Designing a nanobody against a nuclear transport factor 2 family protein

A protein surface that mixes charged groups, hydroxyls and aromatic rings poses a problem of compensation. A binder gains by covering nonpolar surface, but each polar group it buries gives up water and needs a new partner. The site considered here, on a nuclear transport factor 2 family protein from Allomuricauda, is such a surface, and the binder is a nanobody. All structures and binding outcomes below are computed predictions, with no affinity measurements behind them.

Target sequence: MGKIRISKQIILFIGVIAITSCASSTDQKQLDKEMVLQTLKKFDDAVIERDEATLNALTATNLSYGHSSGKIQEKAEFVDDVVNGSFQFVSITNDNQSVNISENVAIVRHILSADATNAGQPAKVHIGIIMVFQLDENDKMVLLARQAYRLPS

Starting nanobody: QVQLQESGGGLVQPGGSLRLSCAASGRTLSEFTTSWFRQAPGKEREFVAVAQWSVGVPFYADSVQGRFTVSRDDAKNTVYLQMNSLKPEDTAVYYCAIDIDLDGIGGYDYWGQGTQVTVSS

Computed backbone of the complex, before any changes:
Amino acid sequence: MGKIRISKQIILFIGVIAITSCASSTDQKQLDKEMVLQTLKKFDDAVIERDEATLNALTATNLSYGHSSGKIQEKAEFVDDVVNGSFQFVSITNDNQSVNISENVAIVRHILSADATNAGQPAKVHIGIIMVFQLDENDKMVLLARQAYRLPS
Amino acid sequence: QVQLQESGGGLVQPGGSLRLSCAASGRTLSEFTTSWFRQAPGKEREFVAVAQWSVGVPFYADSVQGRFTVSRDDAKNTVYLQMNSLKPEDTAVYYCAIDIDLDGIGGYDYWGQGTQVTVSS
């Protein structure tokens, strides 16, 4: 009589503990889309403003910055070209944007359109972009890789 | 790897015309930004004209607007600078340059060796 009632209550208590333990261990460390898009906005603004300190803070030490020509820049060359180069962005628009997150990595795709100057003369950009952001060891989001590619004609 | 070869320079009288050529090997010019620059003795190199073939109409320096025209011949992979109503002030070495990156940053990647234009009576 008493053993059966106690056994039923014990079974329900054990079931609740197991469910709670599984749920608490899995979800707290993922990037979110808002964090990625805020970092992207800061990066684009730093490119427009030629802000060396912000560009260095938002890019990985091992940055791989690829151009549509096949040229690939490391961090130091990329930052120097943005700050001191002849090409200067005036405005940036990112269209058809997608963000895919896997653990500490985010992949962004969009169509970049820009007004710019090159050696003081009007220039335009219209091109496909993939960007890879990651959280570093200090929980800072940085650009790890970027590739530009020609759009279909 | 791209190589650029300018030609068509020479001596011409004021009011005359010349057509400069910029022939490329290795890559198709229609895919890139092509520009003309010039440098007179003792002066800094200055912009003359630019064409972004995929995204707009050519743009010209004020000093040459209405006198100079940029065009291309895709079959010859060649860009032209047609120079009309030439003035002594147009005397310079003329360079073509290309920017092979369509995404900005990096400036002009390849330059020709230049061709001399001399405008004098």

Residues are numbered sequentially along each chain, not by an antibody scheme. The target's strands present His67, Lys71, Arg146 and the nonpolar Phe87, Phe89 and Ile127. Its loops supply Ser68, Ser69 and Arg150, and a helix supplies Asp81. The nanobody meets this surface mainly through CDR3, its third binding loop, with help from CDR1, CDR2 and the framework. Each candidate is made from the current lead, the best design so far, and every change is in the binder.

Candidate 1. Versus the starting design, the combination of F32E in CDR1 with D101Y and L102W in CDR3 is predicted to bind far worse. Originally, Phe32 grazes the target's Arg150, Asp101 rests against His67 and hydrogen-bonds to Ser69, and Leu102 touches Arg150 while its backbone bonds to Ser68. The variant has no reliable modelled arrangement on the target. Neighboring large rings may crowd this part of the loop, but the three changes cannot be judged separately.

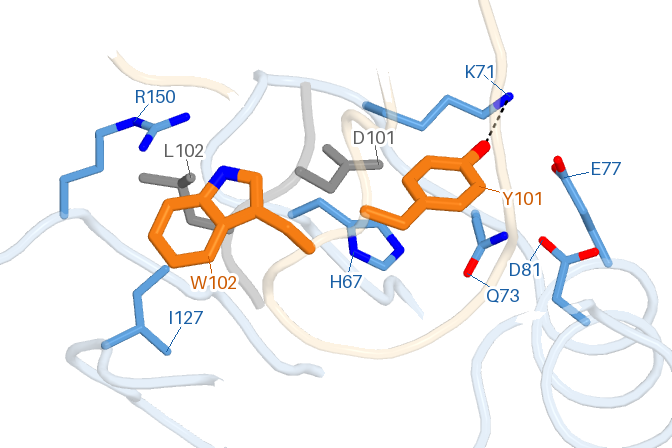
D101Y and L102W near the target's His67, Lys71 and Arg150, with old side chains gray, new ones orange and target residues blue. The close-ups each come from a single predicted structure, whose polar contacts are dashed; some don't hold up in repeat predictions, and the text doesn't count them.

Candidate 2. For D103F in CDR3, the computed binding verdict is much worsened. Asp103 forms a salt bridge with the target's Arg146, hydrogen-bonds to His67 and lies against Ile127 and Ala148. With phenylalanine there, no trustworthy complex emerges. A ring could in principle suit the nonpolar neighbors, but it is bulkier and would leave the arginine and histidine without their polar partner.

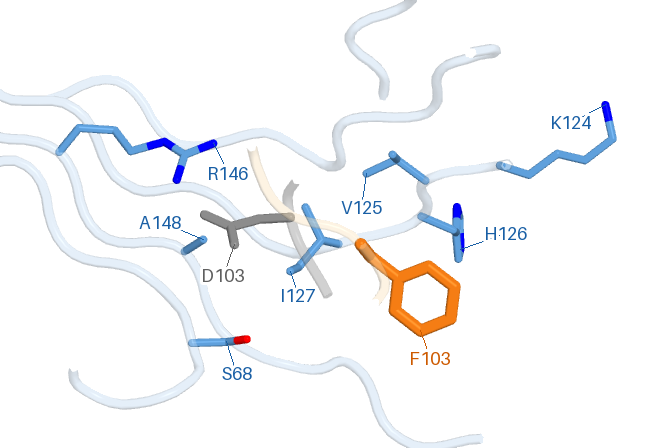
D103F with the target's Ser68, Ile127, Arg146 and Ala148.

Candidate 3. D103S appears detrimental to predicted binding. Serine is small and can hydrogen-bond, yet the model again fails to place the nanobody with confidence. Bulk alone therefore seems insufficient to explain the phenylalanine result. Both replacements lack the carboxylate that pairs with the target's Arg146 and His67, which suggests that this group is what the site requires.

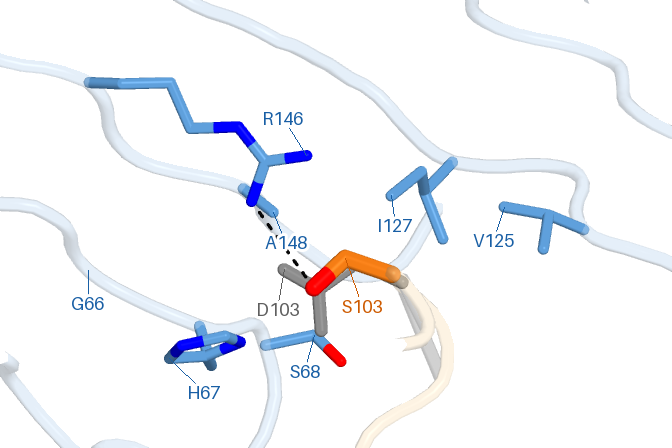
D103S with the target's His67, Ser68 and Arg146.

Candidate 4. Against the current lead, still the starting design, R27K, L102V and D103W together are expected to bind far worse. In the lead, Arg27 of CDR1 hydrogen-bonds to the backbone of the target's Ser69, Leu102 meets Ser68 and Arg150, and Asp103 pairs with Arg146. The variant's position is too uncertain to assign new contacts. Losing the aspartate could account for the result, so little is learned about the two conservative changes.

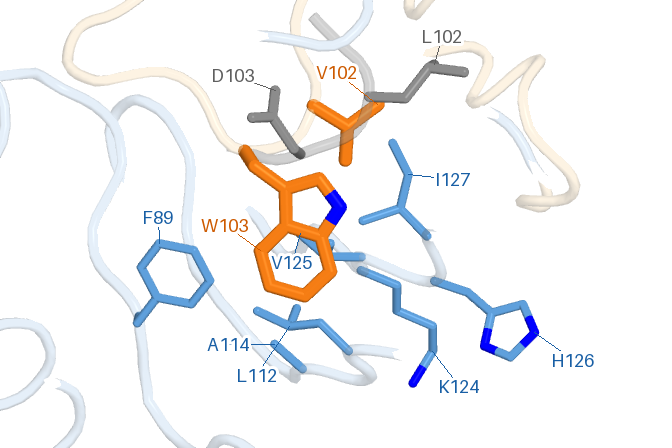
D103W and L102V, laid onto the earlier design's pose, near the target's Phe89, Val125 and Ile127.

Candidate 5. With E31L in CDR1 and G104R and G107I in CDR3, the computed verdict is greatly improved binding. Gly104 only brushes the target, whereas Arg104 lies against His67 and Phe87 and forms a salt bridge with Asp81. Arginine plausibly suits this spot because its long, flat-ended side chain can cover rings while delivering a positive charge. Leu31 gives up the salt bridge of Glu31 and only grazes Arg150, and Ile107 has slight contact with Lys71 where glycine skimmed Ser86, Phe87 and Asn118.

The rest of the loop adjusts. Asp101 and Asp103 gain hydrogen bonds to the backbone of the target's Ser69 and Ser68, respectively, Ile105 moves from Tyr65 and His67 toward Phe87, and Asp99 loses its bond to Asn118. The gain belongs to the three changes as a set, and all are carried into the new lead.

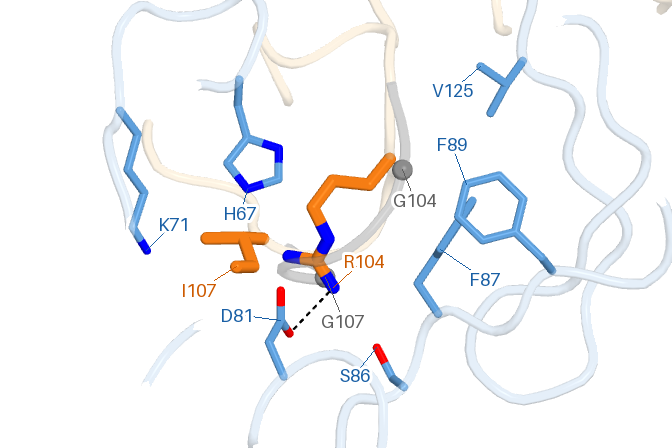
G104R and G107I with the target's His67, Lys71, Asp81 and Phe87.

Candidate 6. The pair D103I and I105F appears strongly detrimental to modelled binding. In the lead, Asp103 holds the target's His67, Ser68 and Arg146, and Ile105 sits against Phe87 and Ala123. The variant settles into no dependable arrangement. Isoleucine cannot replace the aspartate's polar interactions, and that likely cost hides whether a ring fits at position 105.

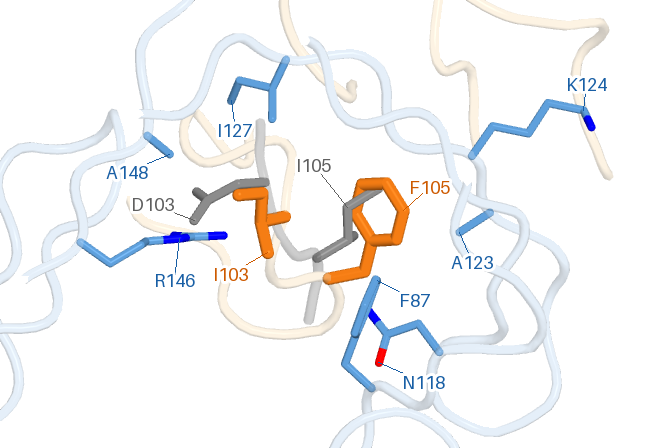
D103I and I105F with the target's Phe87, Ala123, Ile127 and Arg146.

Candidate 7. Relative to the current lead, F32Y in CDR1 is predicted to bind better. Phe32 has no persistent target contact in this lead, and Tyr32 only just reaches Arg150. The added hydroxyl may suit a polar edge of the interface or steady the loop, but so light a contact does not explain the gain. Tyr32 is kept.

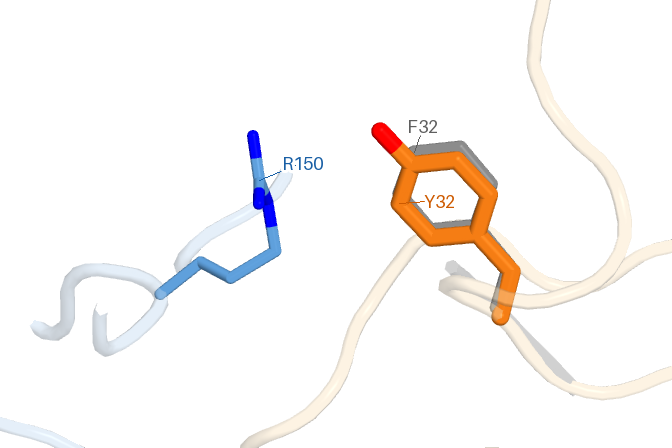
F32Y beside the target's Arg150.

Candidate 8. For D101A, D103N and G106W, the predicted verdict is much worsened binding. Asp101 had bonded to both the side chain and backbone of the target's Ser69, Asp103 had paired with Arg146, and Gly106 had grazed Asn118. No convincing complex is found for the variant. Asparagine keeps roughly the shape of aspartate without its charge, so the result is consistent with a need for the acid, although the other changes could also be responsible.

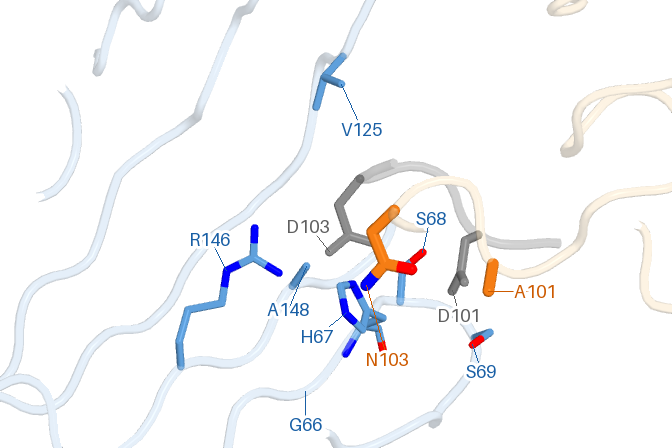
D103N and D101A, laid onto the earlier design's pose, with the target's His67, Ser68, Ser69 and Arg146.

Candidate 9. Taken together, L31I, Y32T and D101S appear highly detrimental to computed binding. In the current lead, Leu31 rests against the target's Arg150, Tyr32 brushes it, and Asp101 bonds to Ser69. The variant cannot be placed reliably, even though it retains Asp103. That aspartate alone thus seems insufficient, and the cause may be the reshaped CDR1, the shorter and neutral Ser101, or both.

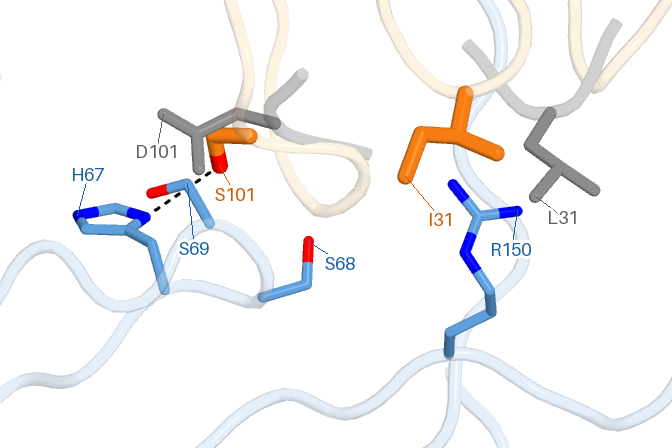
D101S and L31I with the target's His67, Ser69 and Arg150.

Candidate 10. Versus the current lead, D101Y with I105A is predicted to bind far worse. The changes remove the carboxylate that bonds to the target's Ser69 and most of the side chain that covers Phe87 and Ala123, and the resulting placement is uncertain. Tyrosine, alanine and serine at position 101 all occur in poorly predicted binders. This favors aspartate, with the caution that none of them is tested alone.

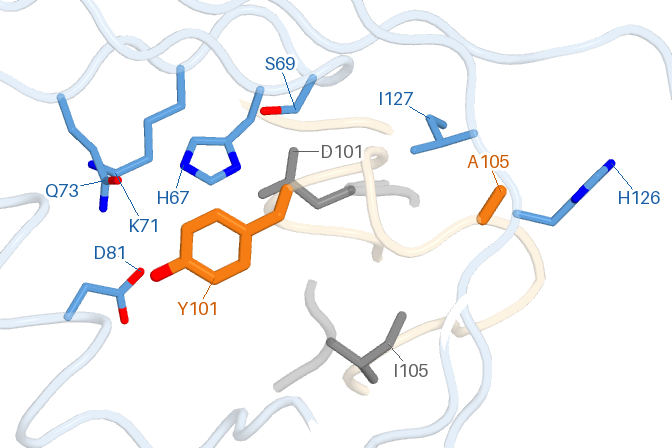
D101Y and I105A with the target's His67, Ser69, Lys71 and Asp81.

Candidate 11. The computed verdict on D103S with R104L is a large loss of binding. The lead has adjacent, opposite charges, with Asp103 facing the target's Arg146 and Arg104 facing Asp81. Both are removed, and no credible complex results. Leucine would relieve the proximity of Arg104 to the similarly charged Lys71, but any such benefit fails to rescue this variant.

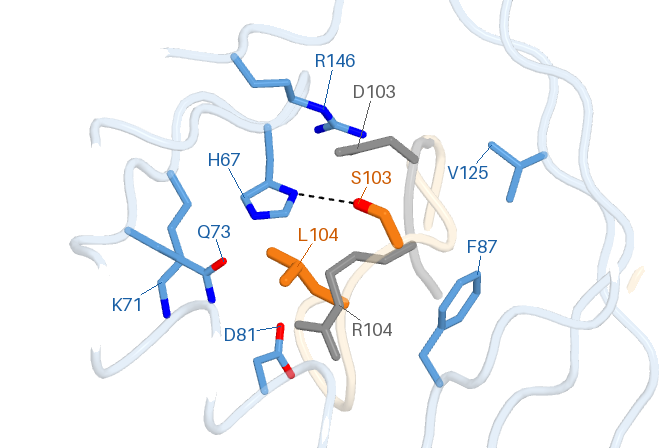
D103S and R104L with the target's His67, Lys71, Asp81 and Arg146.

Candidate 12. D103S combined with G106W appears very damaging to predicted binding. The salt bridge to the target's Arg146 is again sacrificed, a glycine near Asn118 becomes the largest side chain, and the model yields no firm placement. Tryptophan may crowd or distort the loop, but it is only ever tried alongside a replacement of Asp103, so its own effect is unknown.

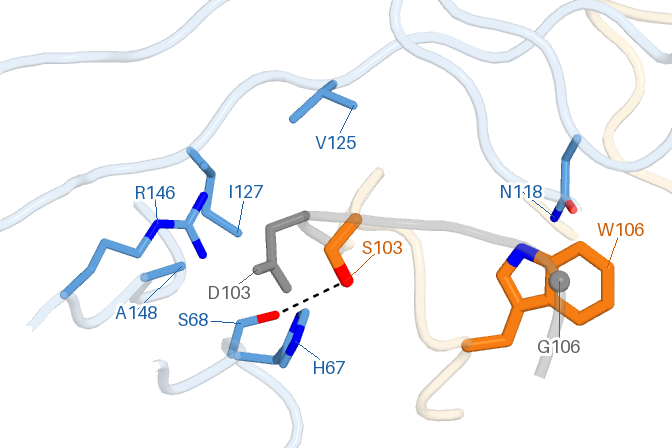
D103S and G106W with the target's His67, Asn118 and Arg146.

Candidate 13. Compared with the current lead, I105P is expected to bind worse. Proline keeps contact with the target's Phe87 but exchanges Ala123 for Val125. In CDR2, Gln52 gains contact with Lys124 while Phe59 loses Gln121. The complex survives, but proline's compact ring and constrained backbone probably fit this nonpolar patch less well than isoleucine does.

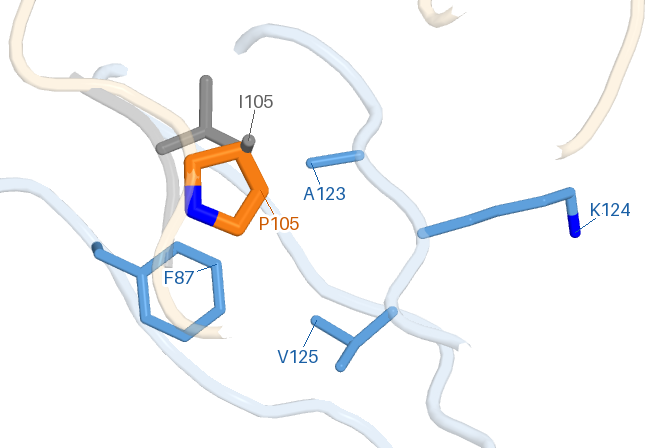
I105P with the target's Phe87, Ala123 and Val125.

Candidate 14. For I105V, the modelled binding verdict is worsened. Valine, one carbon smaller, still touches the target's Ala123 but no longer reaches Phe87. A new Gln52 contact with Lys124 and a hydrogen bond from the Gly106 backbone to Asn118 do not compensate. Since proline and valine each retain only one of isoleucine's partners, the position seems to favor a side chain that spans both.

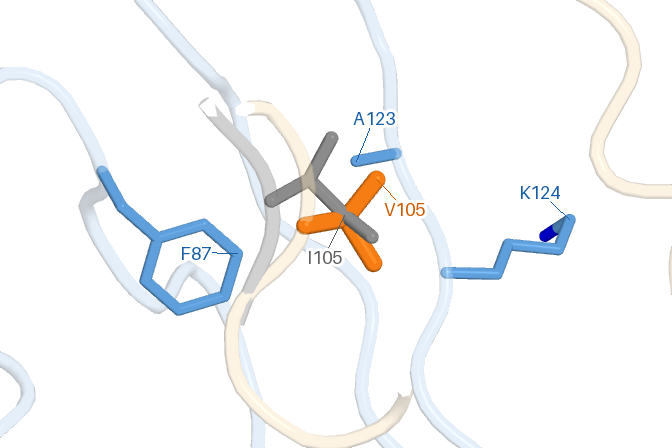
I105V with the target's Phe87 and Ala123.

Candidate 15. R104G and I107G, which restore the starting glycines, appear detrimental to predicted binding. Gly104 merely skims the target's Asp81, Phe87 and Phe89, and the salt bridge is gone. Gly107 trades a faint Lys71 contact for a backbone hydrogen bond to Asn118. Ile105 shifts from Phe87 toward His67 and Lys71, and Phe59 loses Gln121. Because Leu31 remains, this comparison shows that the CDR3 pair contributes in its own right. The contacts point to Arg104, although it is not isolated from Ile107.

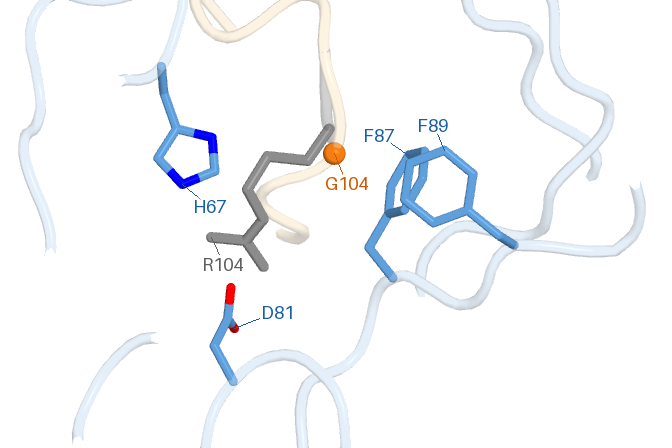
R104G with the target's His67, Asp81, Phe87 and Phe89.

Candidate 16. Versus the current lead, L31Y with R104F is predicted to bind far worse. Rings replace the leucine against the target's Arg150 and the arginine against His67, Phe87 and Asp81, and the complex becomes ill defined. Phenylalanine might suit the aromatic neighbors, but like leucine and glycine it offers Asp81 no countercharge. Crowding by Tyr31 is another possible cause.

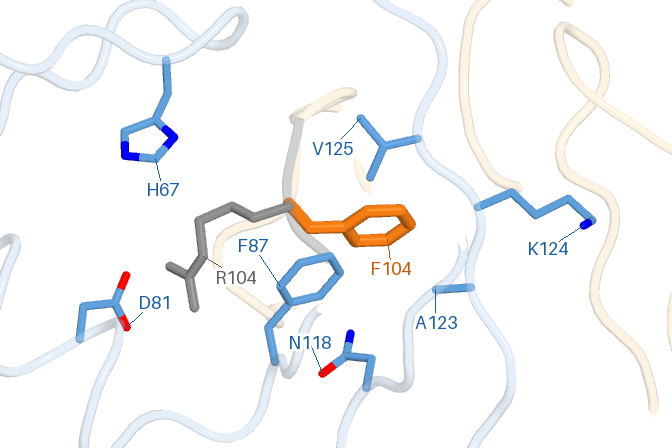
R104F with the target's His67, Asp81 and Phe87.

Candidate 17. With P58T in CDR2 and I100L in CDR3, the computed verdict is improved binding. Neither proline nor threonine at position 58 makes steady target contact, and Leu100 only brushes Ser68 and Ser69 where isoleucine rested against Ser69. Nearby, Asp101 gains contact with His67 and Leu102 with Ile127. Val55 loses Lys124, Phe59 loses Gln121, and Asp103 gives up one hydrogen bond to Ser68 while keeping that to its backbone. The loops may be seated better, but the contacts do not clearly explain the gain or assign it to either change. Both are kept.

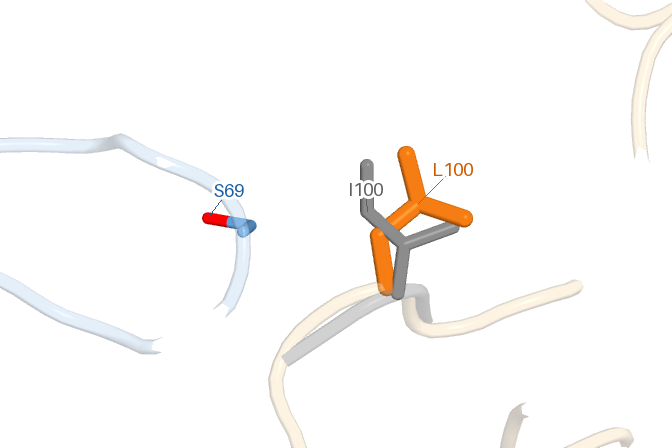
I100L beside the target's Ser69.

Candidate 17 is the best design overall. It carries E31L, F32Y, P58T, I100L, G104R and G107I, has a confidently modelled interface, and is predicted to bind far better than the starting nanobody.

Final nanobody: QVQLQESGGGLVQPGGSLRLSCAASGRTLSLYTTSWFRQAPGKEREFVAVAQWSVGVTFYADSVQGRFTVSRDDAKNTVYLQMNSLKPEDTAVYYCAIDLDLDRIGIYDYWGQGTQVTVSS

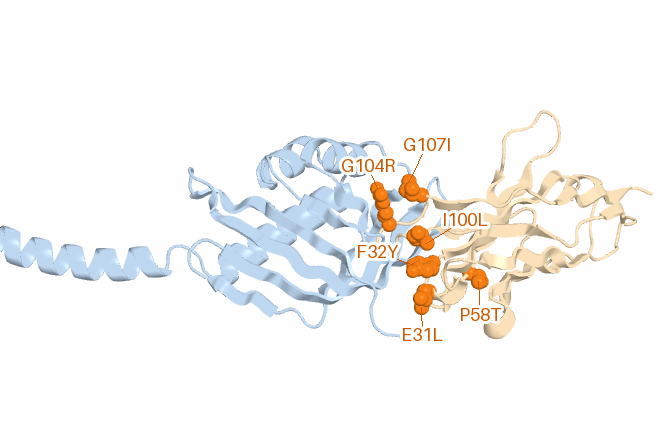
The final complex, with the target pale blue, the binder pale orange and the side chains that differ from the start as orange spheres.

For this target, the predictions favor an interface carried by binder positions 101 to 105, with alternating polar and nonpolar tasks. Aspartate at 103 has the firmest support, pairing with the target's Arg146 and bonding to His67 and the Ser68 backbone. Aspartate at 101 serves Ser69 and, in the final model, joins the binder's Asp109 in salt bridges to Lys71. Leucine at 102 covers Ile127 and Arg150, arginine at 104 lies across His67 and Phe87 to reach Asp81, and isoleucine at 105 spans Phe87 and Ala123. The preferences at 101, 102 and 104 rest on combined changes and are less certain.

Around this core, the models favor tyrosine at 32 and accommodate leucine at 31 against the target's Arg150, while the binder's Phe47 and CDR2 cover the strand from Gln121 to His126. They argue against replacing Asp103, shortening Ile105, or exchanging the charges at 101 and 104 for neutral groups, including large rings. Covering nonpolar surface is expected to pay here only when the target's charged and hydrogen-bonding groups keep their partners.